The target was the isoprenoid synthase domain-containing protein-like from Percomorphaceae, possibly a single domain of it.

Target sequence: MEDHHKKMQSDSCDPDRPTHPGTFPTCEAGRSDHQPAESSVDFPVSVVLPAGGTGERTGLQTPKQFCLFMGRPLISYTIQAFERVSWIQSIVVVVAREHMDLMTDIVQQFQHTKVRVVPGGSTRHRSIYNGVLALGEEGRPVADKPKVVLIHDAVRPFVEEDFLYKIAMAAKEQGVSMITASISHII

Starting minibinder sequence: QREERIFRKIKEKMSYLRSLARRRKGSDTIRELAYLAYALAEEIEEEIEEEGEEAILTLAFKLPDDQ

The two are predicted to dock like this:
């Protein structure tokens, strides 16, 4: 079992190399590297994950988003990928009404702190619609309303933060943007 | 190549959809904008699937500034 304890660099953690000439009076001992990653988004961004599938494609068994991979539902991997993005403030997961309790249990079990679960409609389109409405609900704190919404399929856990950054910026500027699977391009 | 043709079609559709999305901001409700964004995504996915190709992974759109 490999455990990355914080026992780091008891002695050697001097990556700050005091000999850095450009910051000579400064071994930037460090906290001056609070560089706001140039790739960080400075406006509110939220995600909608439509996951209203009933399992028709999997033959009336467990819907694909809830199938386990290494003991963990597929949708939880997708949620985790977005939760790792520091500038995404919230995630709305939209599931069929009969899956509300299941999804709530998953959120608790895997400690998905950015997730809100809402009921979806009978189609993917209606589930997306419900998720976006939840982000604009009356009564939400004004500070929580996102400037940009990302919509992503709940069964696709492969998410690249650099691409998300680019389409969030492009959407704010131009109204809409997207990533496609076949050419891995931002449009 | 096949990928280049699909990419060109997507770019043309996106230019058109951006024009539509821009005209609807300001006075659009959250509901109308969500419907437009989803409808645009479906049009693009249908075009791609007719060619036997891939789906949109992530769609991003701007919500209107609010009242």
């Amino acid at each position: 079992m490999e455990d990355h304890h914080k026992k780091m660099q008891s002695d050697s953690c001097d990556p700050d190399r005091p000999t850095h000439p450009g910051t000579f009076p400064t071994c930037e001992a460090g906290r001056s590297d609070h560089q706001p990653a140039e790739s960080s988004v400075d406006f509110p961004v939220s995600v909608v994950l439509p996951a209203g599938g009933t399992g028709e494609r999997t033959g009336l068994q467990t819907p694909k988003q809830f199938c386990l991979f290494m003991g963990r539902p597929l949708i939880s991997y997708t949620i985790q990928a977005f939760e790792r993005v520091s500038w995404i403030q919230s995630i709305v997961v939209v599931v069929a009404r009969e899956h509300m309790d299941l999804m709530t249990d998953i959120v608790q079990q895997f400690q998905h702190t950015k997730v809100r679960v809402v009921p979806g409609g009978s189609t993917r389109h209606r589930s997306i619609y419900n998720g976006v409405l939840a982000l604009g609900e009356e009564g939400r704190p004004v500070a929580d309303k996102p400037k940009v919404v990302l919509i992503h399929d709940a069964v696709r856990p492969f998410v690249e933060e650099d691409f998300l950054y680019k389409i969030a910026m492009a959407a704010k500027e131009q109204g809409v943007s997207m990533i496609t699977a076949s050419i891995s391009h931002i449009i | 190549q096949r990928e280049e043709r699909i990419f060109r079609k997507i770019k043309e559709k996106m230019s058109y959809l951006r024009s539509l999305a821009r005209r609807r901001k300001g006075s659009d409700t959250i509901r109308e904008l969500a419907y437009l964004a989803y409808a645009l995504a479906e049009e693009i996915e249908e075009e791609i699937e007719e060619e036997g190709e891939e789906a949109i992974l992530t769609l991003a759109f701007k919500l209107p500034d609010d009242q």

All structures and binding outcomes described here were computed, and none was measured.

The first variant changed binder Met14 to Leu and Tyr38 to Glu, and its predicted binding outlook was neutral relative to the starting design, the initial reference. In the first helix, Leu14 kept methionine's contacts with target Val176, Met178 and Ile187 but not Ser177. In the second, Glu38 still touched target His125 but lost the hydrogen bond to its backbone and the packing against Arg124 and Ile128, which suggested that these were dispensable.

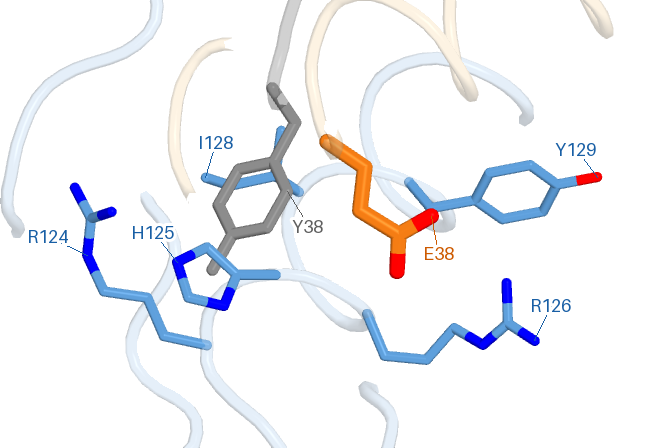
Binder Tyr38 to Glu near target Arg124, His125 and Ile128, with the old side chain gray, the new one orange and target residues blue. The close-ups each come from a single predicted structure, whose polar contacts are dashed; the text goes by what most predictions agree on, which may be fewer bonds.

The binder bearing Phe7 to Tyr and Leu57 to Ala was predicted to perform like the reference. Tyr7 stayed against target His185 and Ile187 but left Ile183. On the binder's strand, the small Ala57 no longer reached target Arg156, Thr180 or Ala181, yet retained backbone hydrogen bonds to His152 and Ile179, which may have sufficed to hold it.

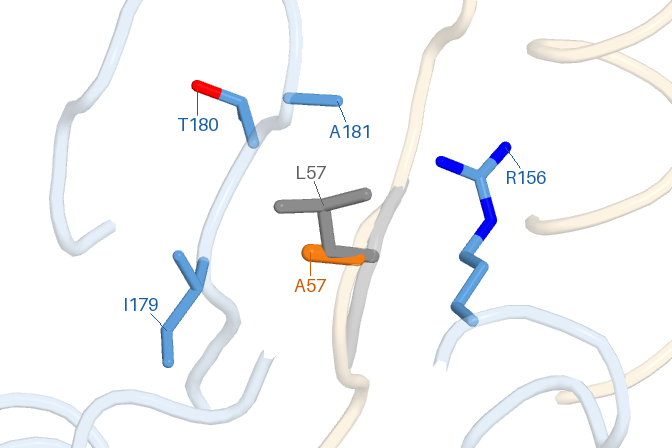
Binder Leu57 to Ala beside target Arg156, Ile179, Thr180 and Ala181.

With Arg18 to Pro and Ala60 to Phe, affinity was estimated to be close to that of the reference. Proline removed the first helix's hydrogen bonds to target Gln174 and the backbone of Val176 and Ile187. On the strand, Phe60 extended beyond alanine's partner, target Ile167, to Leu150, Leu164, Ala168 and Ala171. Added hydrophobic burial may have offset the lost polar bonds.

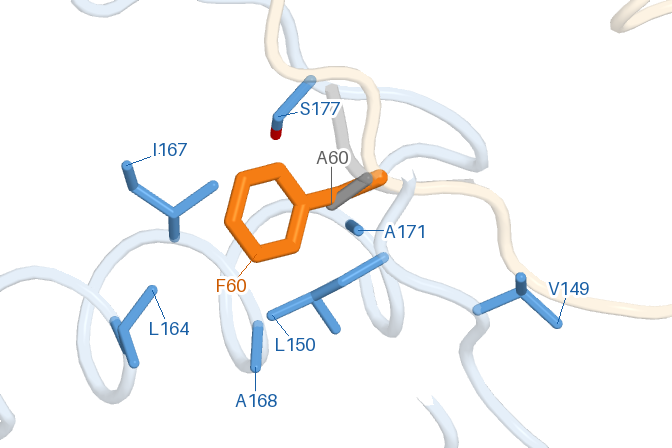
Binder Ala60 to Phe among target Leu150, Leu164, Ile167, Ala168 and Ala171.

After Tyr35 to Phe and Ile44 to Leu, predicted affinity was maintained. In the reference, these second-helix residues lay against the target, Tyr35 at His125 and Tyr129, and Ile44 at Met178. Both changes were chemically conservative, but the variant could not be placed reliably, leaving its contacts unknown.

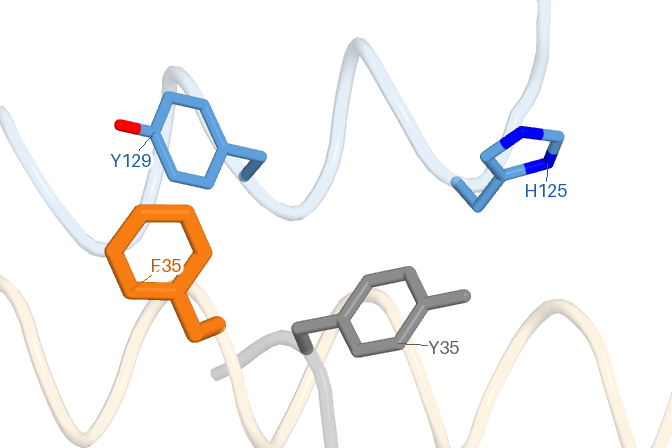
Binder Tyr35 to Phe with target His125 and Tyr129.

For Arg18 to Thr with Ile56 to Leu, the computed outlook was neutral. The short Thr18 lost arginine's hydrogen bonds and only grazed target Gly175, while Leu56, in the loop before the strand, preserved the contact with target Met178. Together with the proline variant, this suggested that Arg18 was not essential.

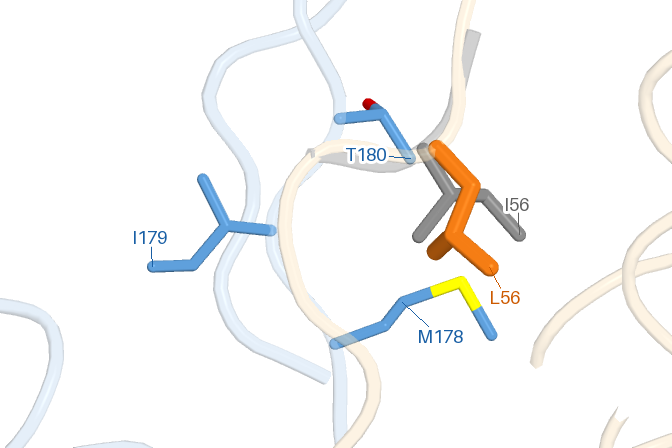
Binder Ile56 to Leu beside target Met178, Ile179 and Thr180.

The binder carrying Phe7 to Arg and Leu59 to Ile matched the reference in predicted binding. Arg7 gave up the ring's packing on target His185 and Ile187 and scarcely reached Ile183. In the strand, Ile59 kept its backbone pairing with target Ile151 but lost leucine's packing against Ile151 and Met178. The contacts did not explain why these losses were tolerated.

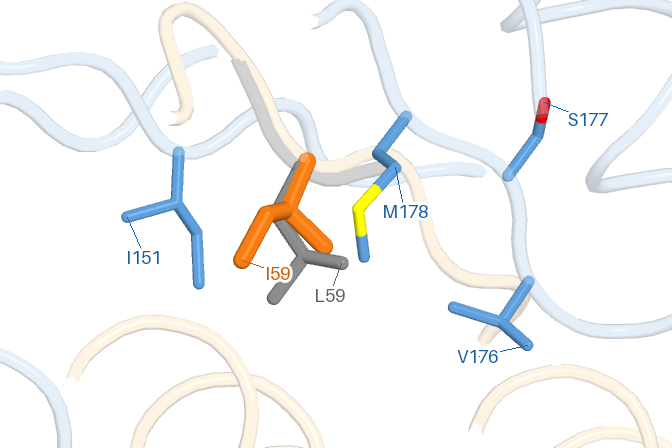
Binder Leu59 to Ile near target Ile151, Val176 and Met178.

The affinity of the variant combining Phe7 to Arg with Ile30 to Val was estimated to be near that of the reference. Valine shortened a second-helix side chain that had rested on target Val132, and arginine replaced a hydrophobic ring with a flexible charge. No dependable model of the complex emerged to show how either settled.

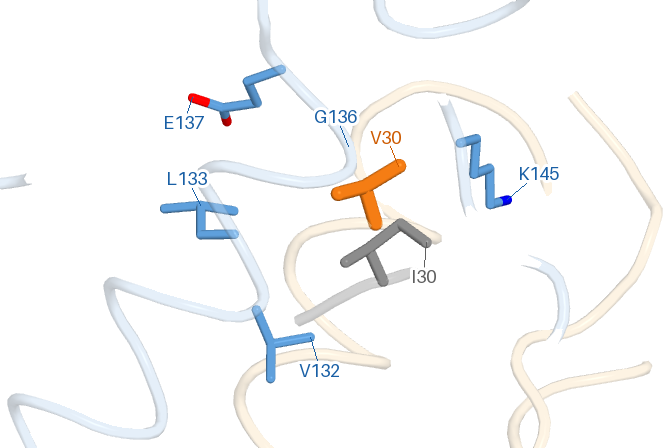
Binder Ile30 to Val with target Val132, Leu133 and Gly136.

When Phe7 to Arg was paired with Tyr38 to Glu, predicted affinity was again maintained. Two aromatic residues became charged, one formerly against target Ile183, His185 and Ile187, the other against target Arg124, His125 and Ile128. The variant's position was uncertain, but the outcome implied that neither ring was indispensable in the starting design.

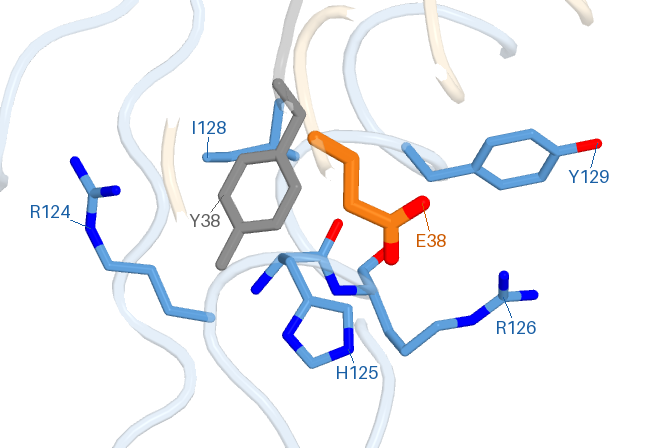
Binder Tyr38 to Glu alongside target Arg124, His125, Ile128 and Tyr129.

Ala21 to Arg with Glu54 to Gln had a neutral predicted outlook. Position 21, in the first helix, made no lasting target contact with either side chain. In the loop, Gln54 exchanged contact with target Ala181 for packing and a hydrogen bond at Thr180, a suitable polar partner for an amide, with no evident net benefit.

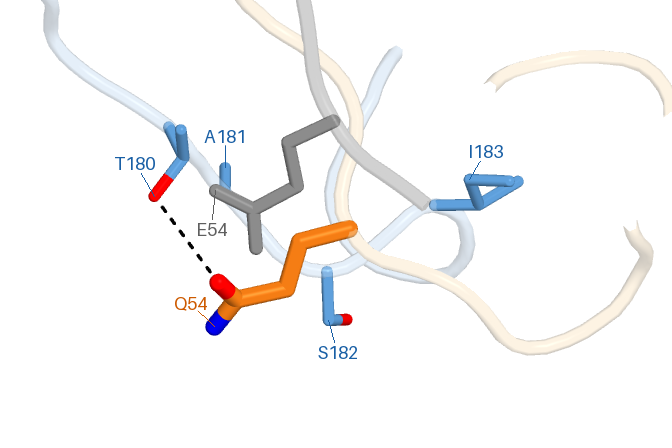
Binder Glu54 to Gln near target Thr180 and Ala181, with the old binder superimposed on the new pose.

The binder bearing Phe7 to Arg and Met14 to Leu was modelled as performing like the reference. Arg7 retained only target Ile183, while Leu14 again covered target Val176, Met178 and Ile187, apparently an adequate hydrophobic substitute for methionine. None of the changes up to this point was carried forward.

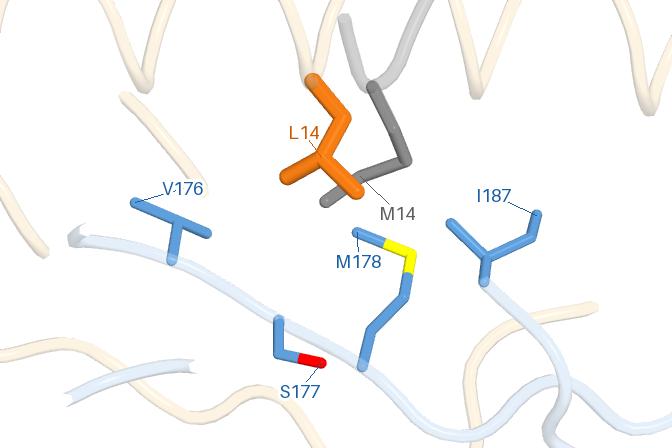
Binder Met14 to Leu beside target Val176, Ser177, Met178 and Ile187.

With Phe61 to Arg and Asp65 to Arg, affinity was estimated to be lower than that of the reference, and both changes were dropped. On the strand, Phe61 had occupied a hydrophobic patch of target Val132, Val149, Ile151 and Val176, while Asp65 in the tail had formed a salt bridge with target Lys147. Burying one positive charge and setting another beside lysine could each have been costly, although the variant's placement was too uncertain to tell.

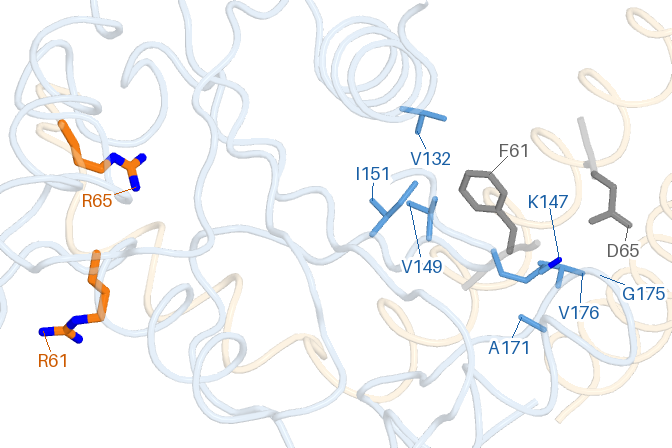
Binder Phe61 to Arg and Asp65 to Arg, overlaid on the earlier design's pose, with target Val132, Lys147, Val149, Ile151 and Val176.

After Ile56 to Asp and Leu59 to Ile, predicted affinity increased. Whereas Ile56 had leaned on target Met178, Asp56 formed a salt bridge with target Arg156 and a backbone hydrogen bond with Ala181. Binder Glu54 also paired with that arginine, although binder Ala55 and Leu57 lost backbone bonds. Ile59 kept its backbone pairing with target Ile151 and its contact with Met178. Charge complementarity seemed the likelier cause, since Ile59 had appeared in a neutral variant, but neither change was tested alone. This variant became the reference.

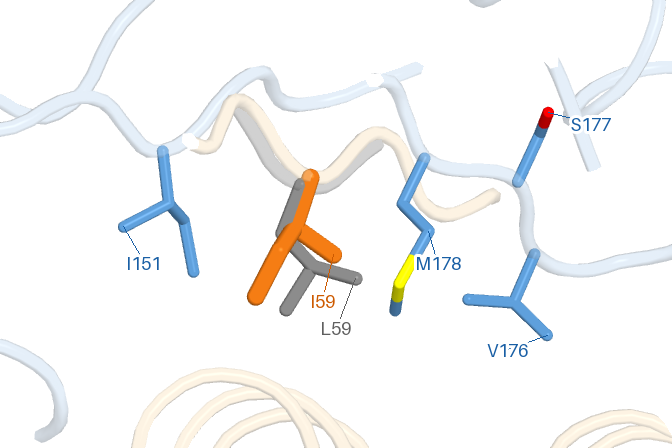
Binder Leu59 to Ile with target Ile151, Val176, Ser177 and Met178.

For Glu42 to Lys with Phe61 to Ile, the predicted outlook was strongly positive, and both changes entered the reference. In the second helix, Glu42 had only brushed target Arg124 and His125, whereas Lys42 packed against His125. Ile61 preserved the backbone bond to target Val149 but lost the ring's contacts with Ile151 and Val176. A β-branched residue may have suited the strand better, but the contacts did not account for so large a gain.

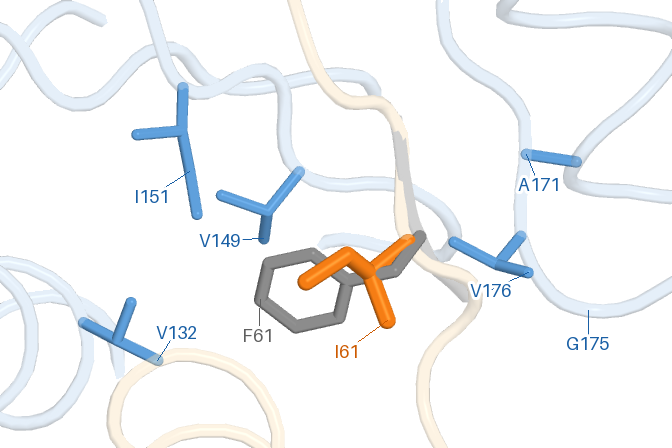
Binder Phe61 to Ile among target Val132, Val149, Ile151 and Val176.

The binder bearing Leu57 to Glu and Leu63 to Met was predicted to perform like this new reference, and neither change was retained. Position 57 shifted its contact from target Thr180 to Met178. Just beyond the strand, Met63 reproduced leucine's packing on target Lys145, Pro146 and Lys147 and its backbone bond to Lys147, suggesting that either nonpolar side chain could serve.

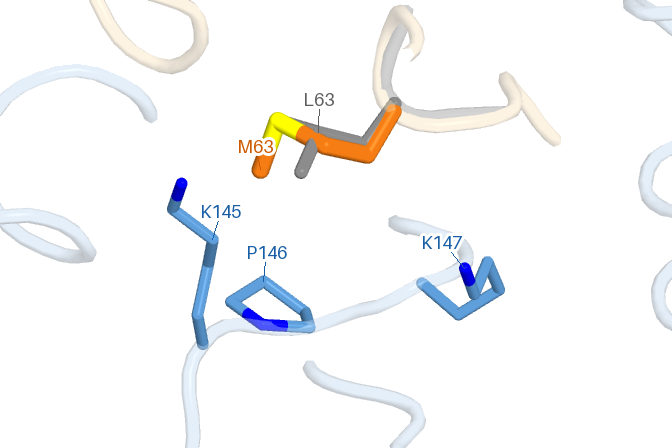
Binder Leu63 to Met beside target Lys145, Pro146 and Lys147.

The affinity of the variant with Glu3 to Leu and Ala41 to Val was estimated to be higher than that of the reference, which it replaced. Near the binder's amino terminus, Leu3 made only marginal contact with target Thr180, where glutamate had packed. In the second helix, Val41 kept alanine's contact with target His125 and also reached Ile128. Binder Leu40 gained target Val176, while binder Glu45 lost its hydrogen bonds to target His125. Better hydrophobic filling beneath the helix was a plausible explanation, though the two changes were not separated.

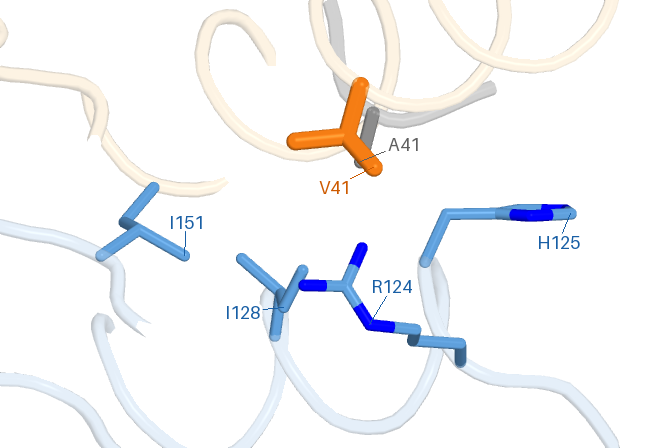
Binder Ala41 to Val near target Arg124, His125, Ile128 and Ile151.

With Phe7 to His and Ala34 to Leu, predicted affinity decreased sharply, and the reference stood. His7 lost phenylalanine's contacts with target Met178 and His185. Leu34 kept target Tyr129 and Val132 but not Leu133, and nearby binder Ile30 came away from target Leu133, Gly136 and Lys145. The bulkier leucine may have wedged the second helix off the surface. Earlier tolerance at position 7 supported that reading, although Phe7 could have mattered more in this reference.

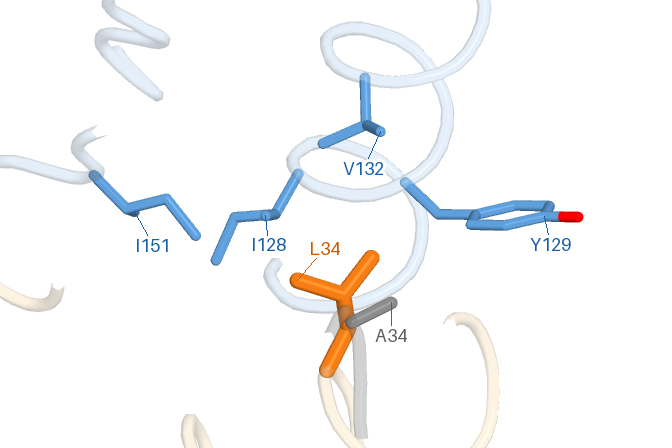
Binder Ala34 to Leu near target Ile128, Tyr129 and Val132, with the old binder superimposed on the new pose.

Leu57 to Met with Asp66 to Asn gave a neutral computed outlook and was not kept. Met57 rested on target Thr180 as leucine had, and tail position 66 had no persistent target contact before or after. As with alanine and glutamate, position 57 appeared undemanding about its side chain.

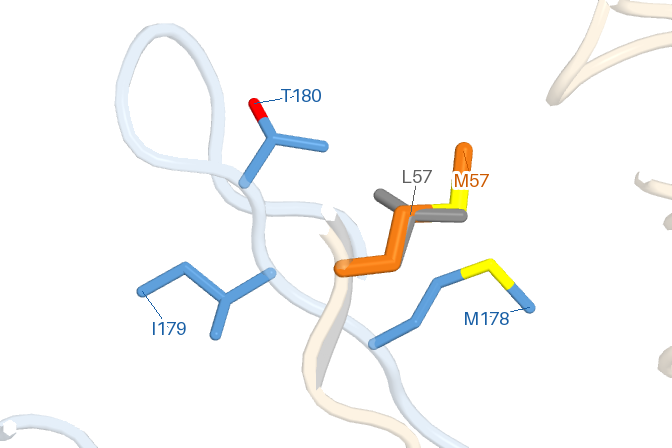
Binder Leu57 to Met beside target Met178, Ile179 and Thr180.

The binder bearing Arg31 to Phe and Leu33 to Arg was predicted to underperform the reference and was set aside. In the second helix, Phe31 kept arginine's contact with target Leu133. Leu33 had packed against target Val132 and Val149, whereas Arg33 merely skimmed Val132 and Gly175. A charge on this nonpolar surface was the more probable liability, though Phe31 could also have contributed.

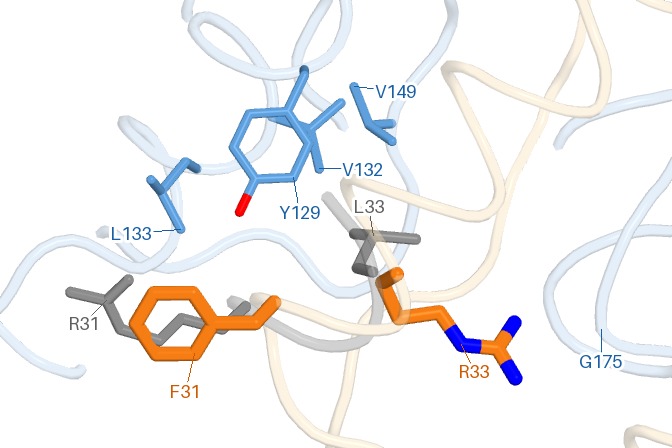
Binder Arg31 to Phe and Leu33 to Arg with target Val132, Leu133, Val149 and Gly175.

The best design overall therefore carried Glu3 to Leu, Ala41 to Val, Glu42 to Lys, Ile56 to Asp, Leu59 to Ile and Phe61 to Ile. It was predicted to bind far better than the starting design, and its interface was modelled with confidence.

Final minibinder sequence: QRLERIFRKIKEKMSYLRSLARRRKGSDTIRELAYLAYALVKEIEEEIEEEGEEADLTIAIKLPDDQ

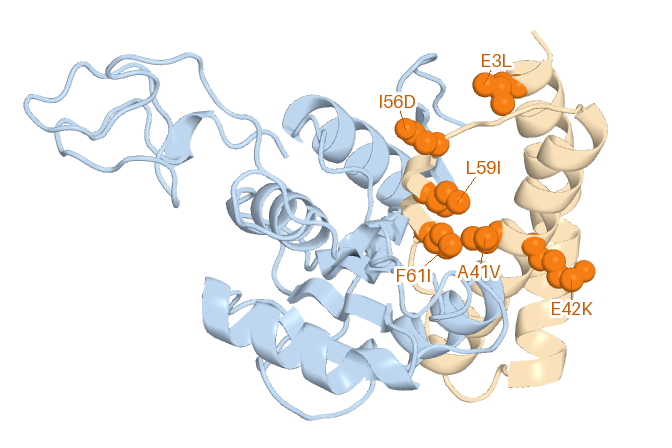
The whole final complex, with the target pale blue, the binder pale orange and side chains that differ from the start as orange spheres.

Taken together, the predictions favored a binder whose residues 58 to 63 paired through the backbone with target Lys147, Val149 and Ile151 on one side and Gly175, Ser177 and Ile179 on the other. The preferred strand carried β-branched isoleucines at 59 and 61, preceded by an acidic residue at 56 facing target Arg156. Along the binder's second helix, they favored nonpolar residues at 30 and 33 near target Val132 and Leu133, a small alanine at 34, valine at 41 against target Ile128, and lysine at 42 against target His125. Because changes came in pairs, these individual preferences remained inferences.

Binder positions 18, 38 and 57 appeared permissive where tested, as did position 7 in the starting design, while 14 and 63 accepted either leucine or methionine. The predictions disfavored variants that put arginine at the hydrophobic positions 33 or 61, reversed the charge at 65 opposite target Lys147, or added bulk at 34 while replacing Phe7.